Biochemist: The target is a DsrE family protein from an Archaeoglobi archaeon: MEKKKTLTILLCRGPYASEYADIGVGIAKKAMEKGYDVRMFLYMDGVWVQHARQSPKVFPNVGKELEEAIKLGADVRACERCSSARGINEEDIIEGGKITSLYDFVQMLKESDRVLPILG

The starting minibinder is: SRVLEEAKRLFENGGSLSEVRSFLERTRDEFSSEDIDELMEYASEQGEEGAEFVIQIVMVFSNTEAFRDFLKFR

Folding the sequences together gives this model.
């Protein structure tokens, strides 16, 4: 009977150049703890956040944090054009991640109660 | 409205995403929720470039009351 609110996060910043990617994934996890259905669209450099072979030495591994968010139910998708331009294909992304078109973002937006852009 | 029609015209005339975003940023407070609704519908119908236009609308308007009202009335 209760209807969950949907939060869509538009993440445009990549990992390890700033804290914005870590913040975006952290907000996703916290929002799910608070009962939101969470969707995330990775755009521009944000497409790197779901790269499978991240191996930071001193930073928290944001790819692992994103994988955990997906396991908790987050719907994570990345812009196909942004991914392709960076050489990122389906074989390069974490389990549960997706590469889709911008048309999917338009649909995600239409179904959202709240939208949070993380632009830097 | 005037800003709505100018935004559409800028996109139709081949304005870059940067030029379109700059215009939206400069005129942000002049858009009503109805203007945003119509702009989103227009952009959604313009193929792949229109989908990129939708991204710019979200980037510019997401913190405005008009955008929150737009989401509510959907």
């Amino acid at each position: 009977m209760e209807k969950k609110k949907t939060l869509t996060i538009l993440l445009c910043r990549g990992p390890y150049a700033s804290e914005y990617a870590d913040i975006g994934v952290g907000i996703a996890k916290k929002a799910m703890e608070k009962g939101y259905d969470v969707r995330m669209f990775l755009y521009m450099d944000g497409v790197w956040v779901q790269h499978a072979r991240q191996s930071p030495k001193v930073f928290p591994n944001v790819g692992k944090e994103l994988e955990e968010a997906i396991k908790l139910g987050a719907d994570v998708r990345a812009c196909e054009r942004c991914s392709s331009a960076r050489g990122i294909n389906e074989e390069d992304i974490i389990e549960g991640g997706k590469i889709t078109s911008l048309y999917d973002f338009v649909q995600m937006l239409k179904e959202s109660d709240r939208v949070l852009p993380i632009l830097g | 409205s005037r800003v709505l029609e100018e935004a559409k015209r800028l996109f139709e005339n081949g304005g870059s995403l940067s030029e379109v975003r700059s215009f939206l940023e400069r005129t942000r407070d002049e858009f009503s929720s109805e203007d945003i609704d119509e702009l989103m519908e227009y952009a959604s119908e313009q193929g792949e470039e229109g989908a990129e236009f939708v991204i710019q609308i979200v980037m510019v308007f997401s913190n405005t009351e008009a955008f929150r009202d737009f989401l509510k009335f959907r």

How does it sit?

Structural biologist: All the structures and binding effects here are computed, not measured. The binder's fourth helix lays Ala51, Val54, Ile55, Val58 and Met59 across a hydrophobic patch that includes target Tyr43, Leu102, Phe105, Val106 and Leu109. Binder Glu48 and Glu52 form salt bridges with target Arg81.

Biochemist: Does binding go down with the first step, G47W?

Structural biologist: Yes, it is predicted to fall. Binder Gly47, in a loop, only grazes target Tyr103, and with tryptophan no reliable pose emerges. The loop may lack room, or need glycine's flexibility.

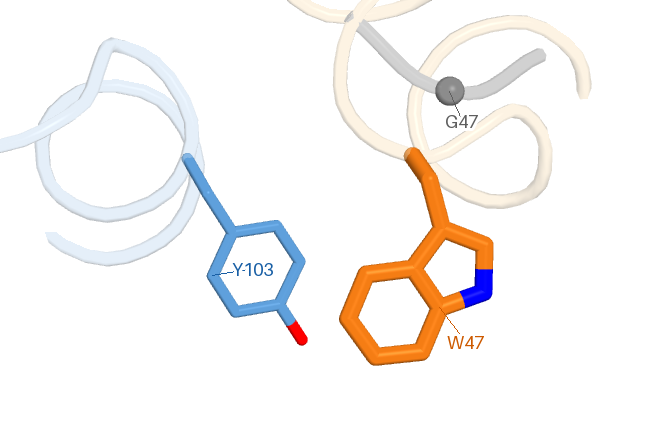
G47W beside target Tyr103, with the old residue gray, the new one orange and the target's residues blue. These views use one predicted model apiece and draw its polar contacts as dashes; the text counts only contacts that most of the models share.

Biochemist: Does F23Y make a better or a worse binder?

Structural biologist: Neither; the predictions are comparable. Neither ring makes lasting target contact from the second helix. The starting design remains the incumbent, our best so far.

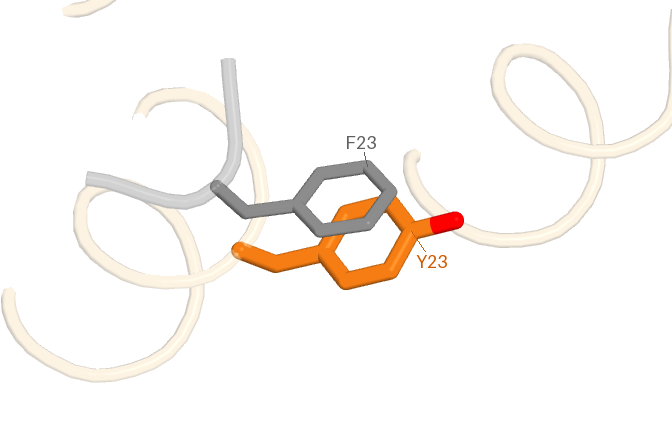
F23Y, with no target residue near enough to draw.

Biochemist: Is S44E deleterious?

Structural biologist: No, it is predicted to help. Serine in the third helix merely brushes target Val106 and Lys110. The longer, negative glutamate rests against that valine and forms a salt bridge with the lysine, which probably explains the gain. It joins the incumbent.

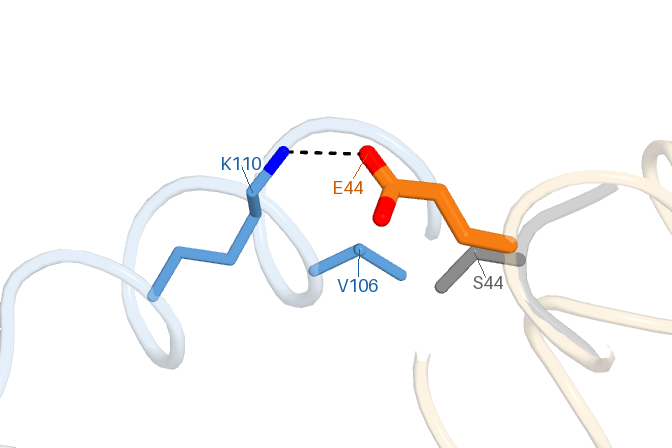
S44E with target Val106 and Lys110.

Biochemist: Do M40Y, E52L and I55E together strengthen the hold?

Structural biologist: No, modelled binding gets far weaker, with no dependable pose. Binder Met40 normally touches target Leu109, Glu52 bonds to target Tyr43 and Arg81, and Ile55 sits on the hydrophobic patch. Losing a salt bridge and burying a charge could both hurt, but no substitution is isolated.

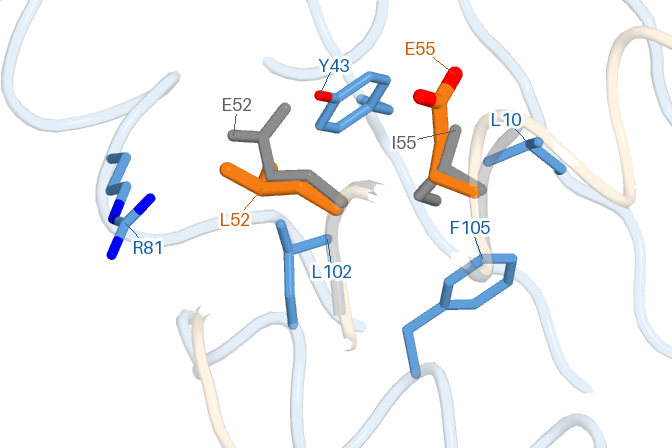
I55E and E52L with target Tyr43, Arg81, Leu102 and Phe105.

Biochemist: What's F67H likely to do?

Structural biologist: Diminish binding, by prediction. Binder Phe67, in the fifth helix, lightly touches target Leu109 and Val115, while the histidine variant cannot be placed with confidence. A more polar ring may suit those greasy neighbours poorly.

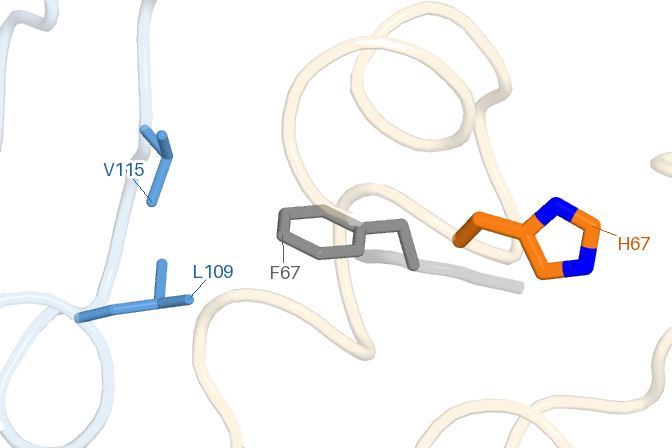
F67H laid onto the earlier design's pose, with target Leu109 and Val115.

Biochemist: Does binding drop after S62R?

Structural biologist: Yes, computed binding drops. Binder Ser62, in the fourth helix, lies against target Pro117. Arginine leaves the pose uncertain, perhaps because a long, charged side chain fits badly there.

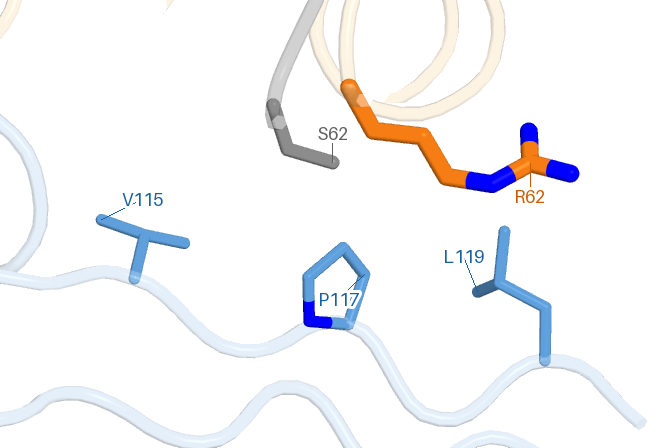
S62R with target Val115, Pro117 and Leu119.

Biochemist: Is the binder better or worse with E44L, I55L and V58E?

Structural biologist: Far worse in the prediction, and without a trustworthy pose. Leucine cannot keep binder Glu44's salt bridge, and a charge replaces binder Val58 against target Phe105 and Leu109. Either could be costly, and the effect of I55L cannot be separated.

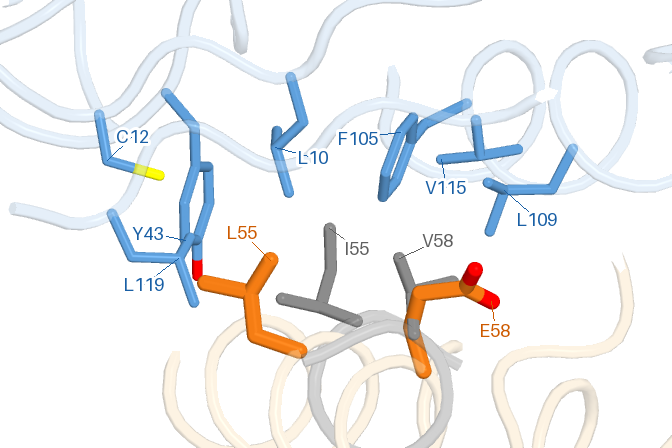
I55L and V58E with target Tyr43, Phe105 and Leu109.

Biochemist: Is I55Y alone harmful?

Structural biologist: Yes, the expected loss is large. Binder Ile55 nestles among target Tyr43, Leu102 and Phe105, whereas tyrosine yields no convincing pose. Its bulky ring and hydroxyl probably cannot be accommodated.

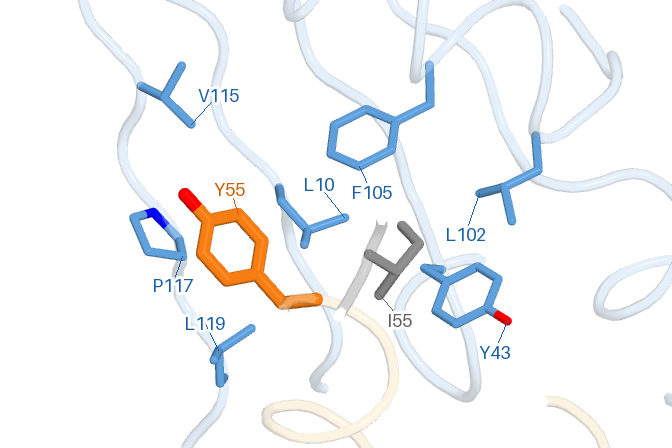
I55Y with target Leu10, Tyr43, Leu102 and Phe105.

Biochemist: Does S62G strengthen binding?

Structural biologist: Yes, predicted binding is much stronger. Where serine leans on target Pro117, glycine only skims it and Val115. New contacts appear elsewhere: binder Glu48, Val58 and Asn63 meet target Tyr103, Leu10 and Pro117, respectively. Removing the side chain may let the helix settle closer, consistent with arginine's poor showing. The incumbent now carries S44E and S62G.

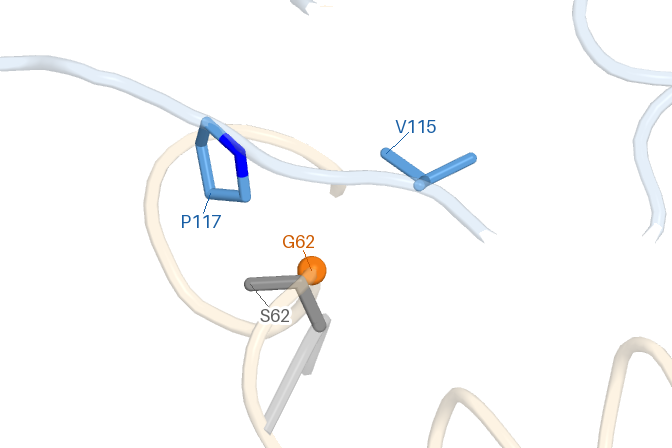
S62G with target Val115 and Pro117.

Biochemist: What should we expect from F11H?

Structural biologist: A large predicted loss. Neither residue steadily contacts the target from the first helix, yet binder Glu48 and Glu52 lose their hydrogen bonds to target Tyr103 and Tyr43. The phenylalanine may support the binder's own fold.

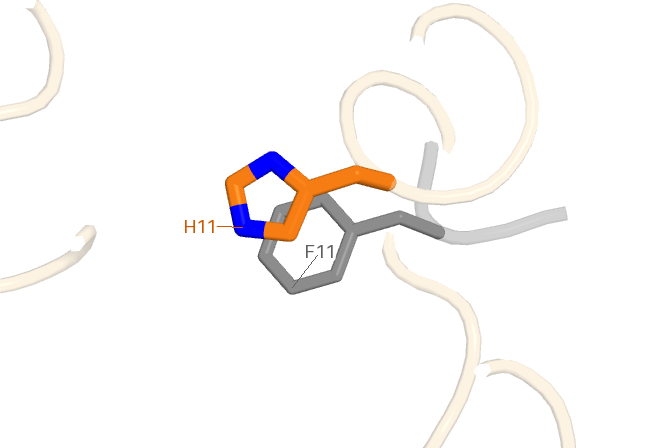
F11H, with no target residue within drawing range.

Biochemist: Does binding go down with L71F?

Structural biologist: Yes, steeply in the model. Binder Leu71, in the fifth helix, contacts target Arg114 and Val115; phenylalanine reaches target Leu109, Ser112, Asp113 and Val115. But binder Glu48 loses its links to target Arg81 and Tyr103, suggesting that the larger ring shifts the binder.

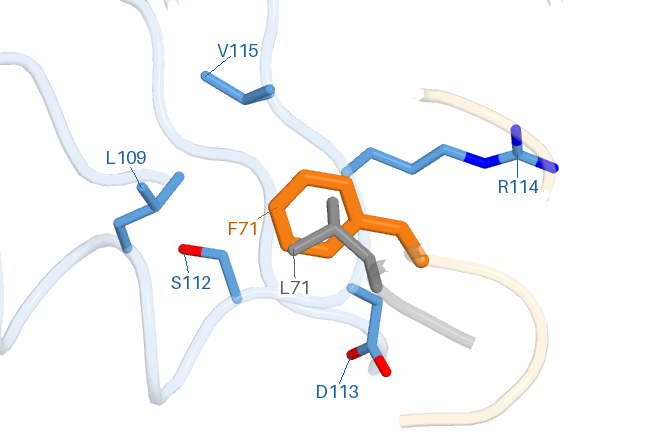
L71F with target Leu109, Ser112, Asp113, Arg114 and Val115.

Biochemist: Is R68N a change for better or worse?

Structural biologist: Neither; computed binding is similar. Binder Arg68 lies against target Arg114, a like charge. Asparagine keeps the contact without the repulsion and hydrogen-bonds to target Val115's backbone. However, binder Glu44 and Glu48 lose their salt bridges, possibly cancelling the benefit. The incumbent stands.

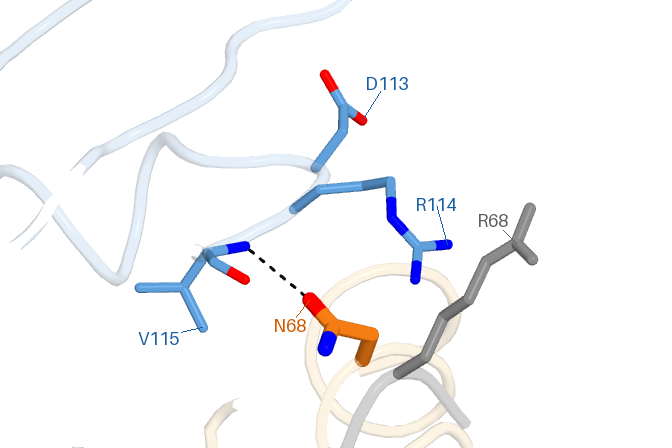
R68N with target Asp113, Arg114 and Val115.

Biochemist: Is a step combining D37R, I55V and R68N deleterious?

Structural biologist: No, it is predicted to be advantageous. Binder position 37 has no steady target contact before or after. Valine at 55 keeps target Tyr43 and Phe105, exchanging Leu10 and Phe41 for Leu102, and asparagine again removes the like charge by target Arg114. All three enter the incumbent, though none can take individual credit.

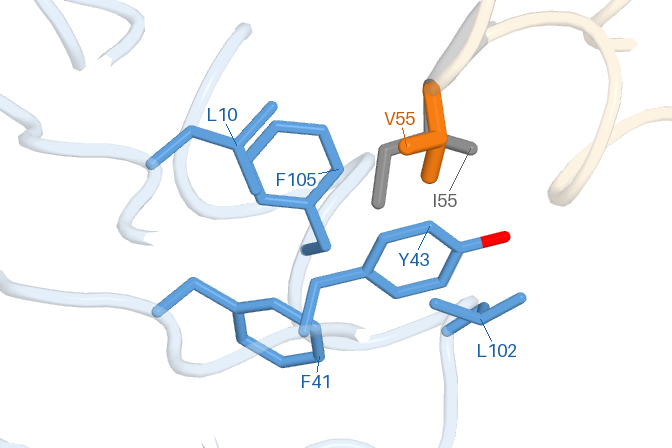
I55V with target Leu10, Phe41, Tyr43, Leu102 and Phe105.

Biochemist: Does L71A tighten the hold?

Structural biologist: No, the modelled hold is far weaker. Alanine gives up leucine's contact with target Arg114 and scarcely reaches target Leu109, Ser112 and Asp113. Binder Arg74 also loses contacts with target Lys110 and Ser112, so alanine may be too small to anchor this end.

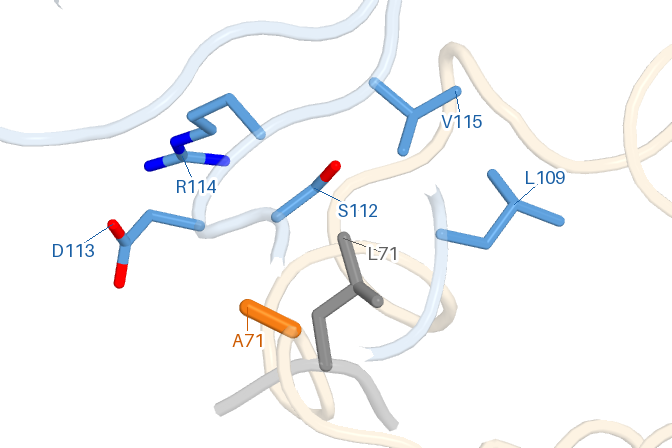
L71A with target Leu109, Ser112, Asp113 and Arg114.

Biochemist: What's R74K likely to do?

Structural biologist: It is expected to diminish binding. The binder's terminal Arg74 hydrogen-bonds to the backbone of target Leu109, Lys110 and Ser112. Lysine holds only Lys110, presumably because one amino group cannot span what arginine's broad guanidinium does.

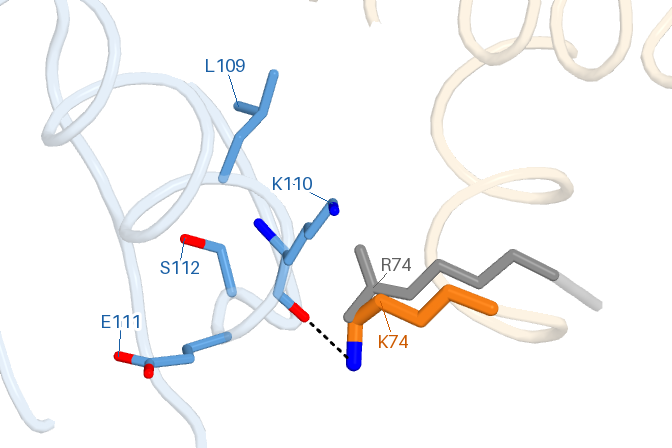
R74K with target Leu109, Lys110, Glu111 and Ser112.

Biochemist: Does binding fall with L71F on the current incumbent?

Structural biologist: Yes, the predicted fall is again large. The ring touches target Val115 instead of Arg114, while binder Glu44 loses its salt bridge and Arg74 its bond to target Ser112. Taken with alanine, this suggests a need for leucine's size and shape.

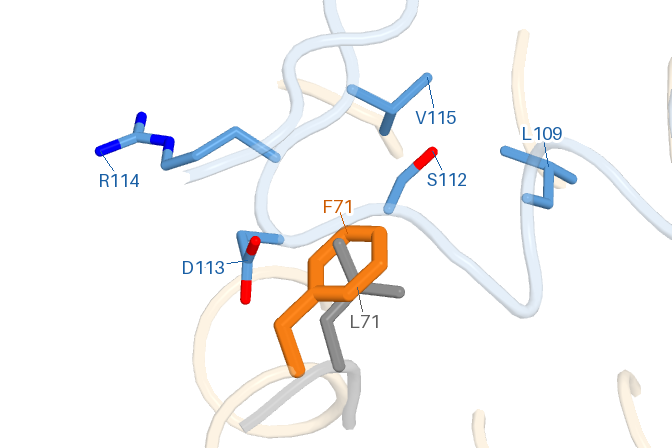
L71F with target Ser112, Arg114 and Val115.

Biochemist: Which design is best overall?

Structural biologist: The one carrying D37R, S44E, I55V, S62G and R68N. It has a confidently modelled interface and is predicted to bind far better than the start: SRVLEEAKRLFENGGSLSEVRSFLERTRDEFSSEDIRELMEYAEEQGEEGAEFVVQIVMVFGNTEAFNDFLKFR

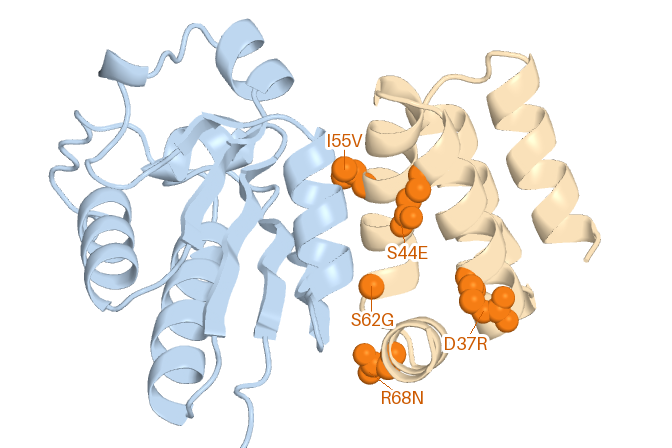
The final complex, with the target pale blue, the binder pale orange and side chains that differ from the start as orange spheres.

Biochemist: So what does this target want from a binder?

Structural biologist: The predictions favor a hydrophobic centre, with binder Ala51, Val54, Val55, Val58 and Met59 covering the patch around target Leu102 and Phe105, and glycine at 62 beside target Pro117. Around it they favor glutamates: binder 44 for target Lys110, and 48, 49 and 52 for target Arg81. Toward the binder's end, they prefer phenylalanine at 67, leucine at 71 and arginine at 74.

They disfavor bulk at binder positions 47 and 62, tyrosine at 55, and alanine or phenylalanine at 71. Charge in the hydrophobic centre also looks unfavorable, though that evidence comes only from combined substitutions. And they favor keeping binder Phe11, even though it makes no steady contact with the target.